# Editing a nanobody against a viral phosphatase domain

The surface this nanobody covers is mostly helical. One helix offers a run of aromatic, aliphatic and polar side chains, with loop residues and another helical stretch alongside. The target is the catalytic domain of a dual specificity phosphatase from a viral metagenome.

Target sequence: MSQVTENIWIGSYQDVCNDELLNERKITHVLCCGEELDLRAGYPYSKDRIGHKIPIEDNMADEKTLDRFMEGAAKLNEWISQGRRIIVHCMAGMSRSVSVVITYLIVYKGWSYQTAYTLVKLRRWQTNIHPEFVELLEEMNPSFTHP

Starting nanobody: QVQLVESGGGLVQAGGSLRLSCAASGRLSNLLAMGWFRQAPGKEREIVGAIIHPPGMEYYADSVRGRVTISRDYAQNTVYLQMNSLKPEDTAVYYCAALGRFRLGGKHYYTSKFYWGQGTQVTVSS

Structure prediction before any mutation:
């Protein structure tokens, strides 16, 4: 799993199922970005961790995808404003979870897609965003103006 | 298509300074970033700092913030890492890296690839 900002880690499903790994990072919040992923027993829920699921389909964009990116970014913004330590994941941690984090950086931090992508790729070399998601991310605008 | 050649590594005493250089050649027009990574024995390779283009934004890892400066000479296609106040834990092989962008299918879609130098040893004695 990769720390991409002070408060945000990106990882795979295997990473979030490793309780020791999450404890070492003091992860308290889990954002699941995989439609196919089940939040059943053995998922990282304990009384000390909070989860939220954004059901994004793998390897395709549909009419809901942008809204899901925005929902995930809004959840990240809420948790980061509270100082939480968050893992954002999908199955492989390469496309869907990365897309949600990039959405957060664009919309709430005012970064361009290229800058956000480049920072995430530098911190997580496994980054490989599906082309249909890239198209959506490149069309996004920041929610506020800054330098 | 991008070749990177590091220089400037060596042995230095704790508290000292060292300047690393990385000369880049080949297809440079599509670079998203150039920067430095390091790998200590038994550790994973980690970013030290990078220049993201555009707009020339500098990024530094927290472990080196305030002690290193990255710069780029566009005329000579060279990236420098100035390291000050060096500590024994800075001992590692330092790799120059470039991140190239590639278009897929002539559309706006992009992928990227890392290019790596051979590495230069930095050793900080106590």
């Amino acid at each position: 799993m990769s720390q991409v900002t002070e408060n945000i880690w990106i990882g795979s499903y295997q990473d979030v199922c490793n309780d020791e790994l999450l404890n070492e990072r003091k992860i308290t919040h889990v954002l699941c970005c995989g439609e196919e992923l089940d939040l059943r027993a053995g998922y990282p829920y304990s009384k000390d961790r909070i989860g939220h699921k954004i059901p994004i389909e793998d390897n395709m964009a549909d009419e809901k995808t942008l809204d899901r990116f925005m929902e995930g970014a809004a959840k990240l913004n809420e948790w980061i404003s509270q100082g939480r330590r968050i893992i954002v994941h999908c199955m492989a941690g390469m496309s869907r979870s990365v897309s949600v984090v990039i959405t957060y950086l664009i919309v709430y931090k005012g970064w361009s897609y290229q800058t956000a992508y480049t920072l995430v790729k530098l911190r997580r070399w496994q980054t490989n965003i599906h082309p249909e998601f890239v198209e959506l991310l490149e069309e996004m605008n920041p929610s506020f103006t800054h330098p | 298509q991008v070749q990177l050649v590091e220089s400037g590594g060596g042995l230095v005493q704790a508290g000292g300074s060292l300047r690393l250089s990385c000369a880049a050649s080949g297809r440079l027009s599509n670079l998203l970033a150039m920067g430095w990574f390091r790998q200590a024995p038994g550790k994973e390779r980690e970013i030290v700092g990078a220049i993201i283009h555009p707009p020339g934004m500098e990024y530094y890892a927290d472990s080196v913030r305030g002690r290193v400066t990255i710069s780029r000479d566009y005329a000579q296609n060279t990236v420098y890492l100035q390291m000050n106040s060096l500590k024994p834990e800075d001992t590692a092989v330092y790799y120059c890296a470039a991140l190239g962008r590639f278009r897929l299918g002539g559309k706006h879609y992009y992928t990227s690839k890392f290019y790596w130098g051979q590495g230069t040893q930095v050793t900080v004695s106590s």

Each round makes one edit to the reference, meaning the best design so far. All structures and changes in binding are computed predictions, and none has been checked by measurement. Residues are numbered sequentially along each chain, not by an antibody scheme.

## 1. P to V at position 54

The predicted affinity of this CDR2 variant appears lower than that of the reference. The binder's P54 only grazes target Q114 and T115. V54 makes a backbone hydrogen bond to T115 and some packing appears elsewhere, but the binder's neighbouring H53 loses its backbone hydrogen bond to target Q114. Proline restricts the backbone, so it may be holding the loop in a useful shape.

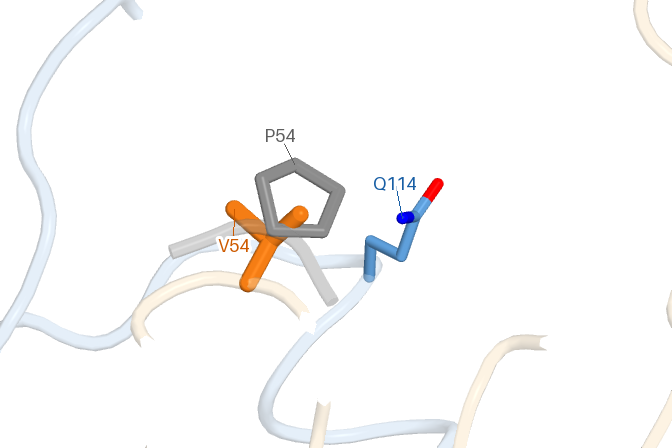
P to V at position 54 near target Q114, with the old side chain in gray, the new one in orange and the target in blue. Each close-up shows one of several predicted models, with close polar atoms joined by dashes; the text counts only contacts that most of the models share.

## 2. P to I at position 55

With isoleucine in place, modelled binding is about the same as for the reference. The binder's P55 lightly brushes target T115, and I55 makes no lasting contact. This second CDR2 proline seems to have little to lose at the interface. With nothing gained, P55 stays.

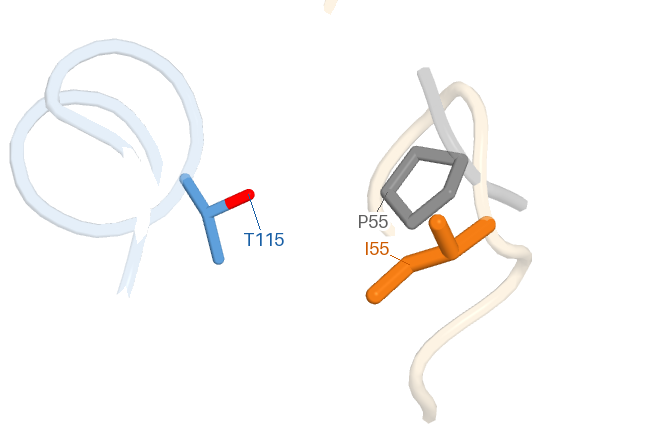
P to I at position 55, with target T115.

## 3. Y to R at position 59

Given arginine at this CDR2 position, binding is expected to diminish. The binder's Y59 lies against target L119 and R123 and hydrogen-bonds to R123. The variant cannot be placed reliably on the target, so its contacts are unknown. A plausible reading is that the edit removes a useful ring and brings a positive charge close to the target's own arginine.

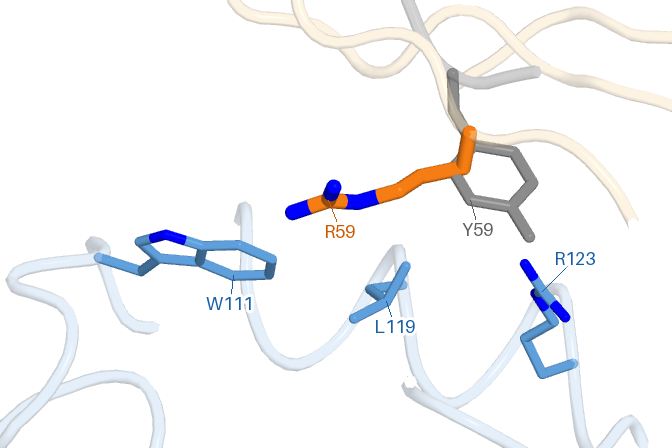
Y to R at position 59, with target W111, L119 and R123.

## 4. F to H at position 114

If this edit is made, the nanobody is predicted to bind far worse. F114, in the binder's CDR3, nestles against target K121, L122 and W125, a patch whose carbon chains and indole ring suit a nonpolar partner. The histidine variant yields no dependable complex. Its smaller, more polar ring is probably a poor match for that surface.

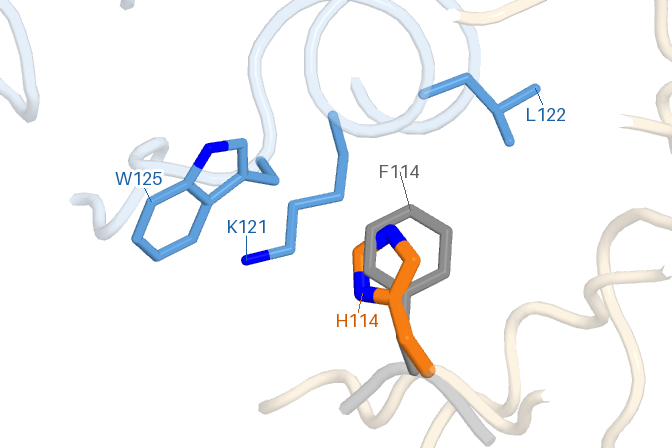
F to H at position 114, with target K121, L122 and W125.

## 5. I to A at position 52

The alanine variant is one to drop, as its computed binding is worse. The binder's I52 reaches from CDR2 to T118 and L122 on the target's main helix. With alanine, the binding arrangement becomes uncertain. A lone methyl group likely cannot fill the space that the branched isoleucine occupies.

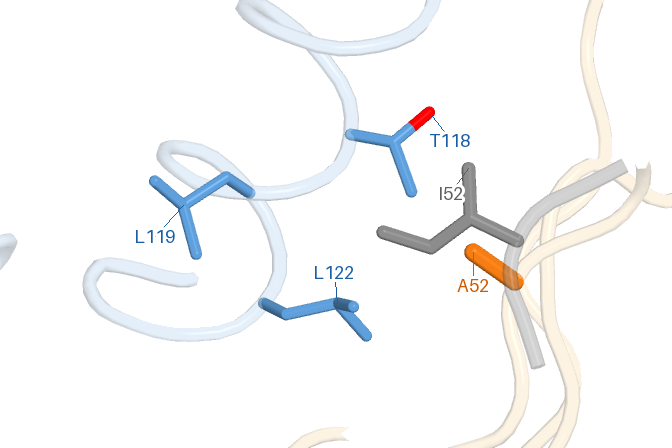
I to A at position 52, with target T118, L119 and L122.

## 6. F to Y at position 114

This variant's predicted affinity looks far lower than the reference's. Tyrosine keeps the ring that the binder's F114 sets against target K121, L122 and W125, and adds only a hydroxyl. Even so, no trustworthy placement emerges. Burying a hydroxyl costs it its contact with water, which may be the trouble here.

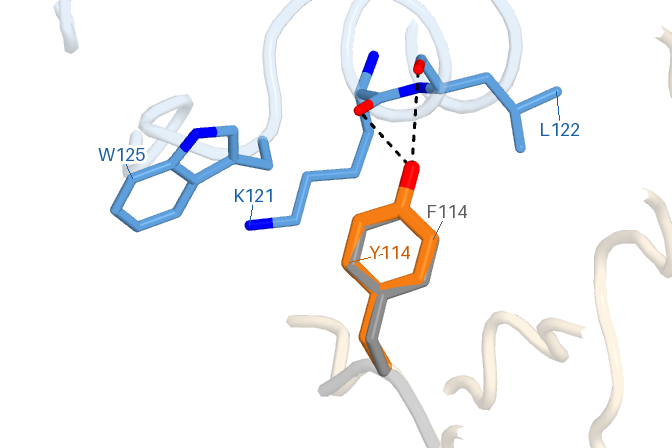
F to Y at position 114, with target K121, L122 and W125.

## 7. L to G at position 99

With glycine in place, binding is predicted to be much weaker. The binder's L99, in CDR3, leans on target K121, whose long side chain offers nonpolar surface beneath its charged tip. The variant has no well-defined bound structure. Glycine removes the packing side chain and frees the backbone, and either could contribute.

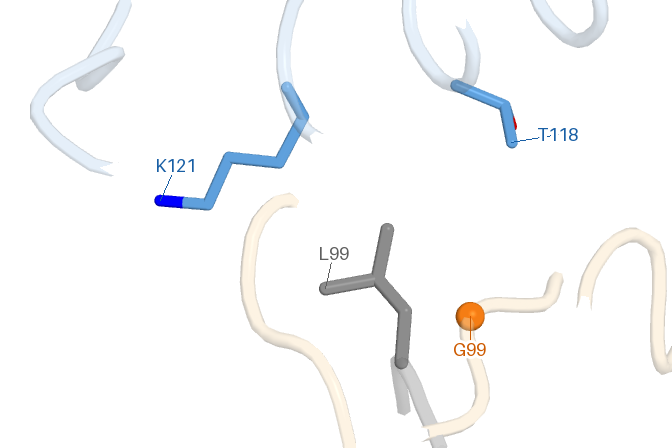
L to G at position 99, with target T118 and K121.

## 8. R to H at position 101

Given histidine at this CDR3 position, expected binding is essentially unaltered. The binder's R101 hydrogen-bonds to target Q114, whereas H101 finds no consistent partner. Meanwhile, the binder's I52 picks up contact with target T115. Either that offsets the loss, or the arginine's bond is worth little. The starting design remains the reference.

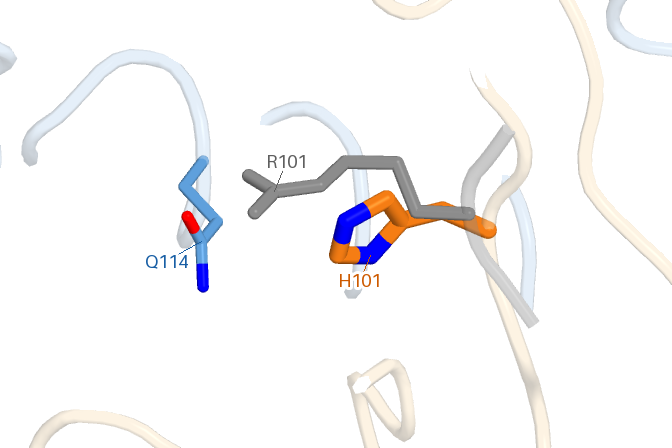
R to H at position 101, with target Q114.

## 9. R to K at position 101

If lysine goes in instead, the nanobody is predicted to bind better. The binder's K101 hydrogen-bonds to target Q114 just as R101 does, so the contacts do not explain the gain. Lysine keeps the positive charge in a smaller end group, which might fit more easily. K101 is carried forward in the new reference.

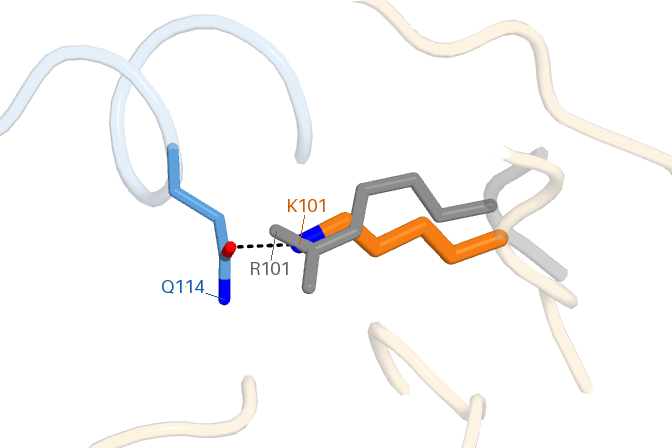
R to K at position 101, with target Q114.

## 10. F to Y at position 114, alongside K101

Tried on the new reference, the tyrosine variant is again one to drop, with worse predicted binding. This time its contacts can be read. The binder's Y114 hydrogen-bonds to the backbone of target K121 and still touches L122, but it lacks phenylalanine's packing against K121 and W125. The new bond apparently does not repay the lost nonpolar contact.

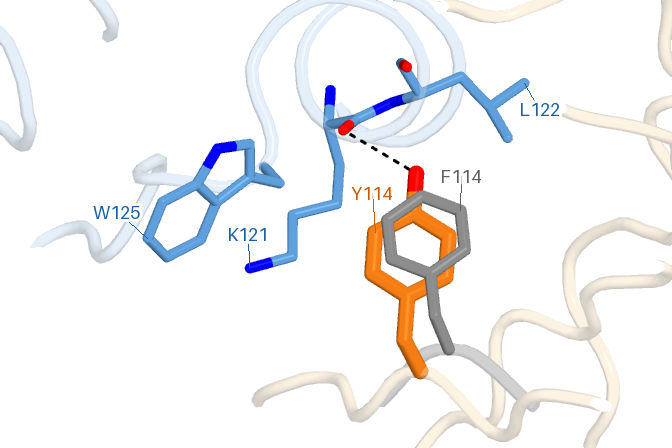
F to Y at position 114 in the K101 binder, with target K121, L122 and W125.

## 11. Y to L at position 109

The leucine variant's computed affinity seems level with the reference's. Y109, in the binder's CDR3, rests on target P131 and V134, away from the main helix. L109 keeps only the contact with P131. Neither the aromatic ring nor its reach to V134 appears to matter much, and the reference is unchanged.

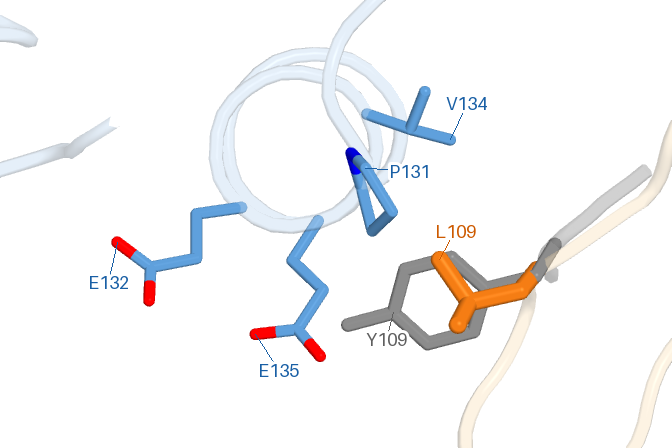
Y to L at position 109, with target P131, E132, V134 and E135.

## 12. S to F at position 112

With phenylalanine in place, modelled binding is far weaker. The binder's S112, in CDR3, sits against target Y117 and hydrogen-bonds to it. The variant cannot be positioned with any certainty. A large ring probably has too little room where the loop runs this close to the helix.

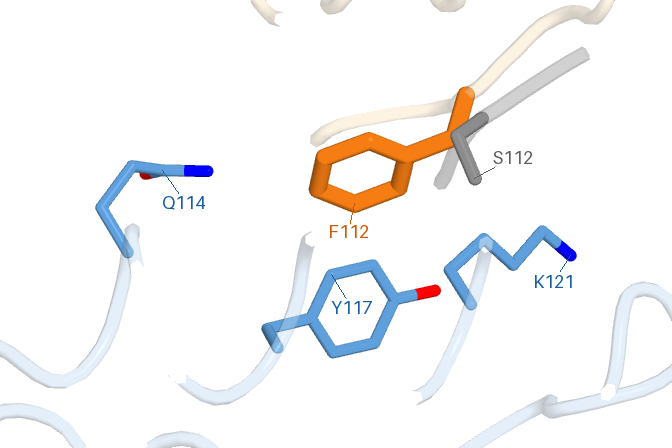
S to F at position 112, with target Q114, Y117 and K121.

## 13. S to G at position 112

Given glycine at the same position, binding is expected to improve. The serine side chain is gone, yet the binder's G112 hydrogen-bonds to target Y117 through its backbone. New packing appears in all three CDRs, as the binder's L32, I52 and L99 meet target T118, T115 and L122, respectively.

Removing the side chain may let the whole nanobody settle more snugly onto the helix. G112 joins K101 in the reference.

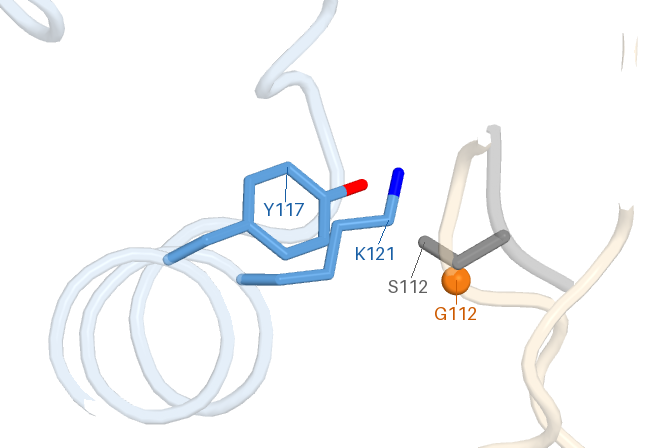
S to G at position 112, with target Y117 and K121.

## 14. Y to W at position 110

If this CDR3 edit is made, the nanobody is predicted to bind better. The binder's Y110 lies against target Y113 and Y117. W110 keeps both contacts, extends to target Q114 and hydrogen-bonds to target E138, although the binder's L32 loses touch with Y117.

Tryptophan offers a broader face and a ring NH that can donate to a carboxylate, which plausibly suits an aromatic patch with an acid at its edge. W110 is carried forward.

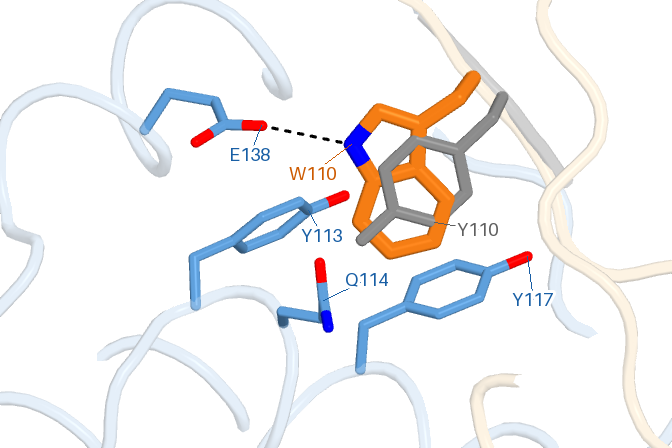
Y to W at position 110, with target Y113, Q114, Y117 and E138.

## 15. Y to S at position 109

The serine variant brings no real gain or loss in predicted binding. The binder's Y109 covers target P131 and V134, while S109 only skims V134 and E138. Together with the leucine result, this suggests that a visible contact can contribute very little. The reference keeps Y109.

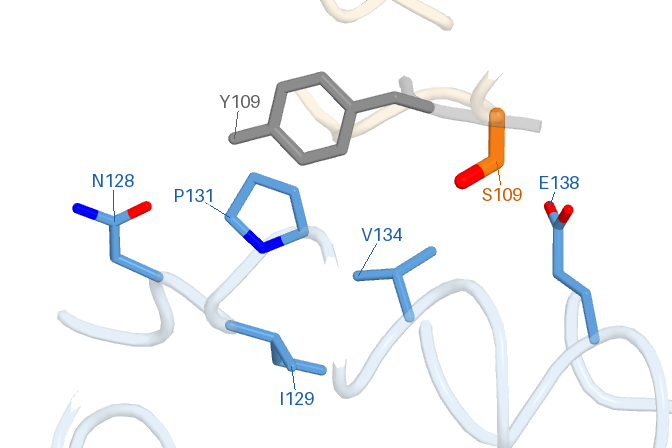
Y to S at position 109, with target N128, I129, P131, V134 and E138.

## 16. L to M at position 28

This CDR1 variant's modelled affinity appears about the same as the reference's. Neither L28 nor M28 of the binder stays in contact with the target, so exchanging one nonpolar side chain for the other presumably leaves the interface alone. The edit is not kept.

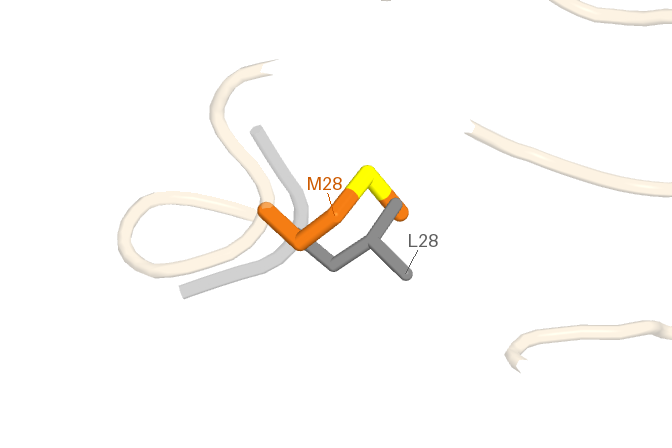
L to M at position 28, with no target residue near enough to show.

## 17. A to I at position 33

With isoleucine at this CDR1 position, predicted binding is far weaker. The binder's A33 touches target L122, and so does I33, but the nanobody shifts on the target. Its framework residues F37 and R45 gain contacts with target W125, while its L32, I52 and L99 lose theirs with target Q114, L119 and T118, respectively. The extra bulk seems to lever the loops out of their seat on the helix.

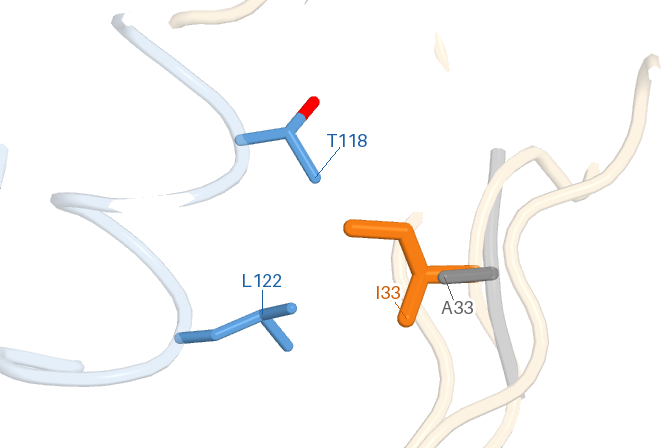
A to I at position 33, with the old binder laid onto the new pose and target T118 and L122 shown.

## 18. G to M at position 112

Given methionine here, expected binding is greatly diminished. The binder's M112 presses against target Y117 and T118, but glycine's backbone hydrogen bond to Y117 disappears. The binder's W110 also loses its packing against target Y113, Q114 and Y117. Methionine appears to make its contacts at a valuable neighbour's expense, which fits the phenylalanine result: this position likely has no room for bulk.

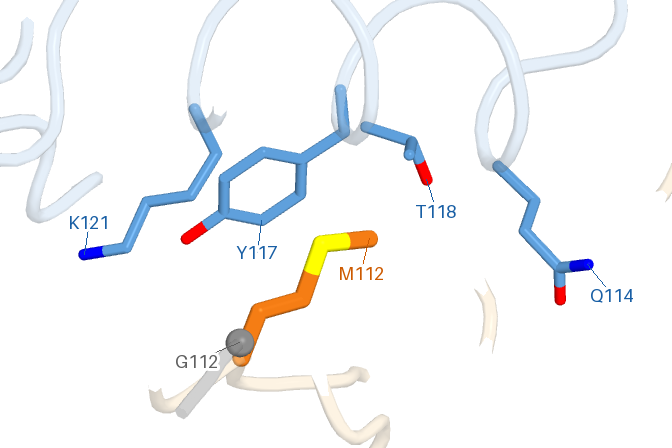
G to M at position 112, with target Q114, Y117, T118 and K121.

## The best design

The best design is the reference from round 14, which combines R to K at position 101, S to G at position 112 and Y to W at position 110, all in CDR3. It is predicted to bind far better than the starting nanobody, and confidence in its modelled interface is moderate.

Final sequence: QVQLVESGGGLVQAGGSLRLSCAASGRLSNLLAMGWFRQAPGKEREIVGAIIHPPGMEYYADSVRGRVTISRDYAQNTVYLQMNSLKPEDTAVYYCAALGKFRLGGKHYWTGKFYWGQGTQVTVSS

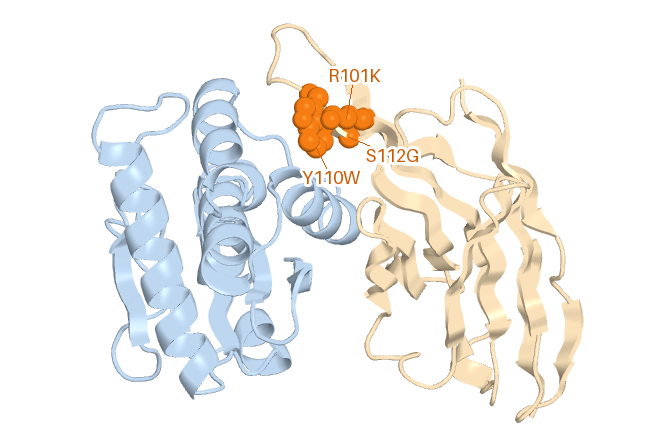
The final complex, with the target in pale blue, the binder in pale orange and the side chains that differ from the start as orange spheres.

## What this target wants from a binder

The predictions favor close, largely nonpolar packing along the target's helix from Y113 to R123. On the binder, that means substantial aliphatic side chains at I52 and L99, a plain phenyl ring at F114, and a tyrosine at 59 that both lies against target R123 and hydrogen-bonds to it. They also favor tryptophan at 110, bridging the helix and target E138, lysine at 101 facing target Q114, and proline at 54.

Small residues appear just as important, with alanine preferred at binder position 33 and glycine at 112. Positions 28, 55 and 109 tolerate the replacements tried but gain nothing from them. The changes to avoid, on these predictions, are adding bulk at 33 or 112, trimming 52 or 99, making the ring at 114 more polar, and putting arginine at 59.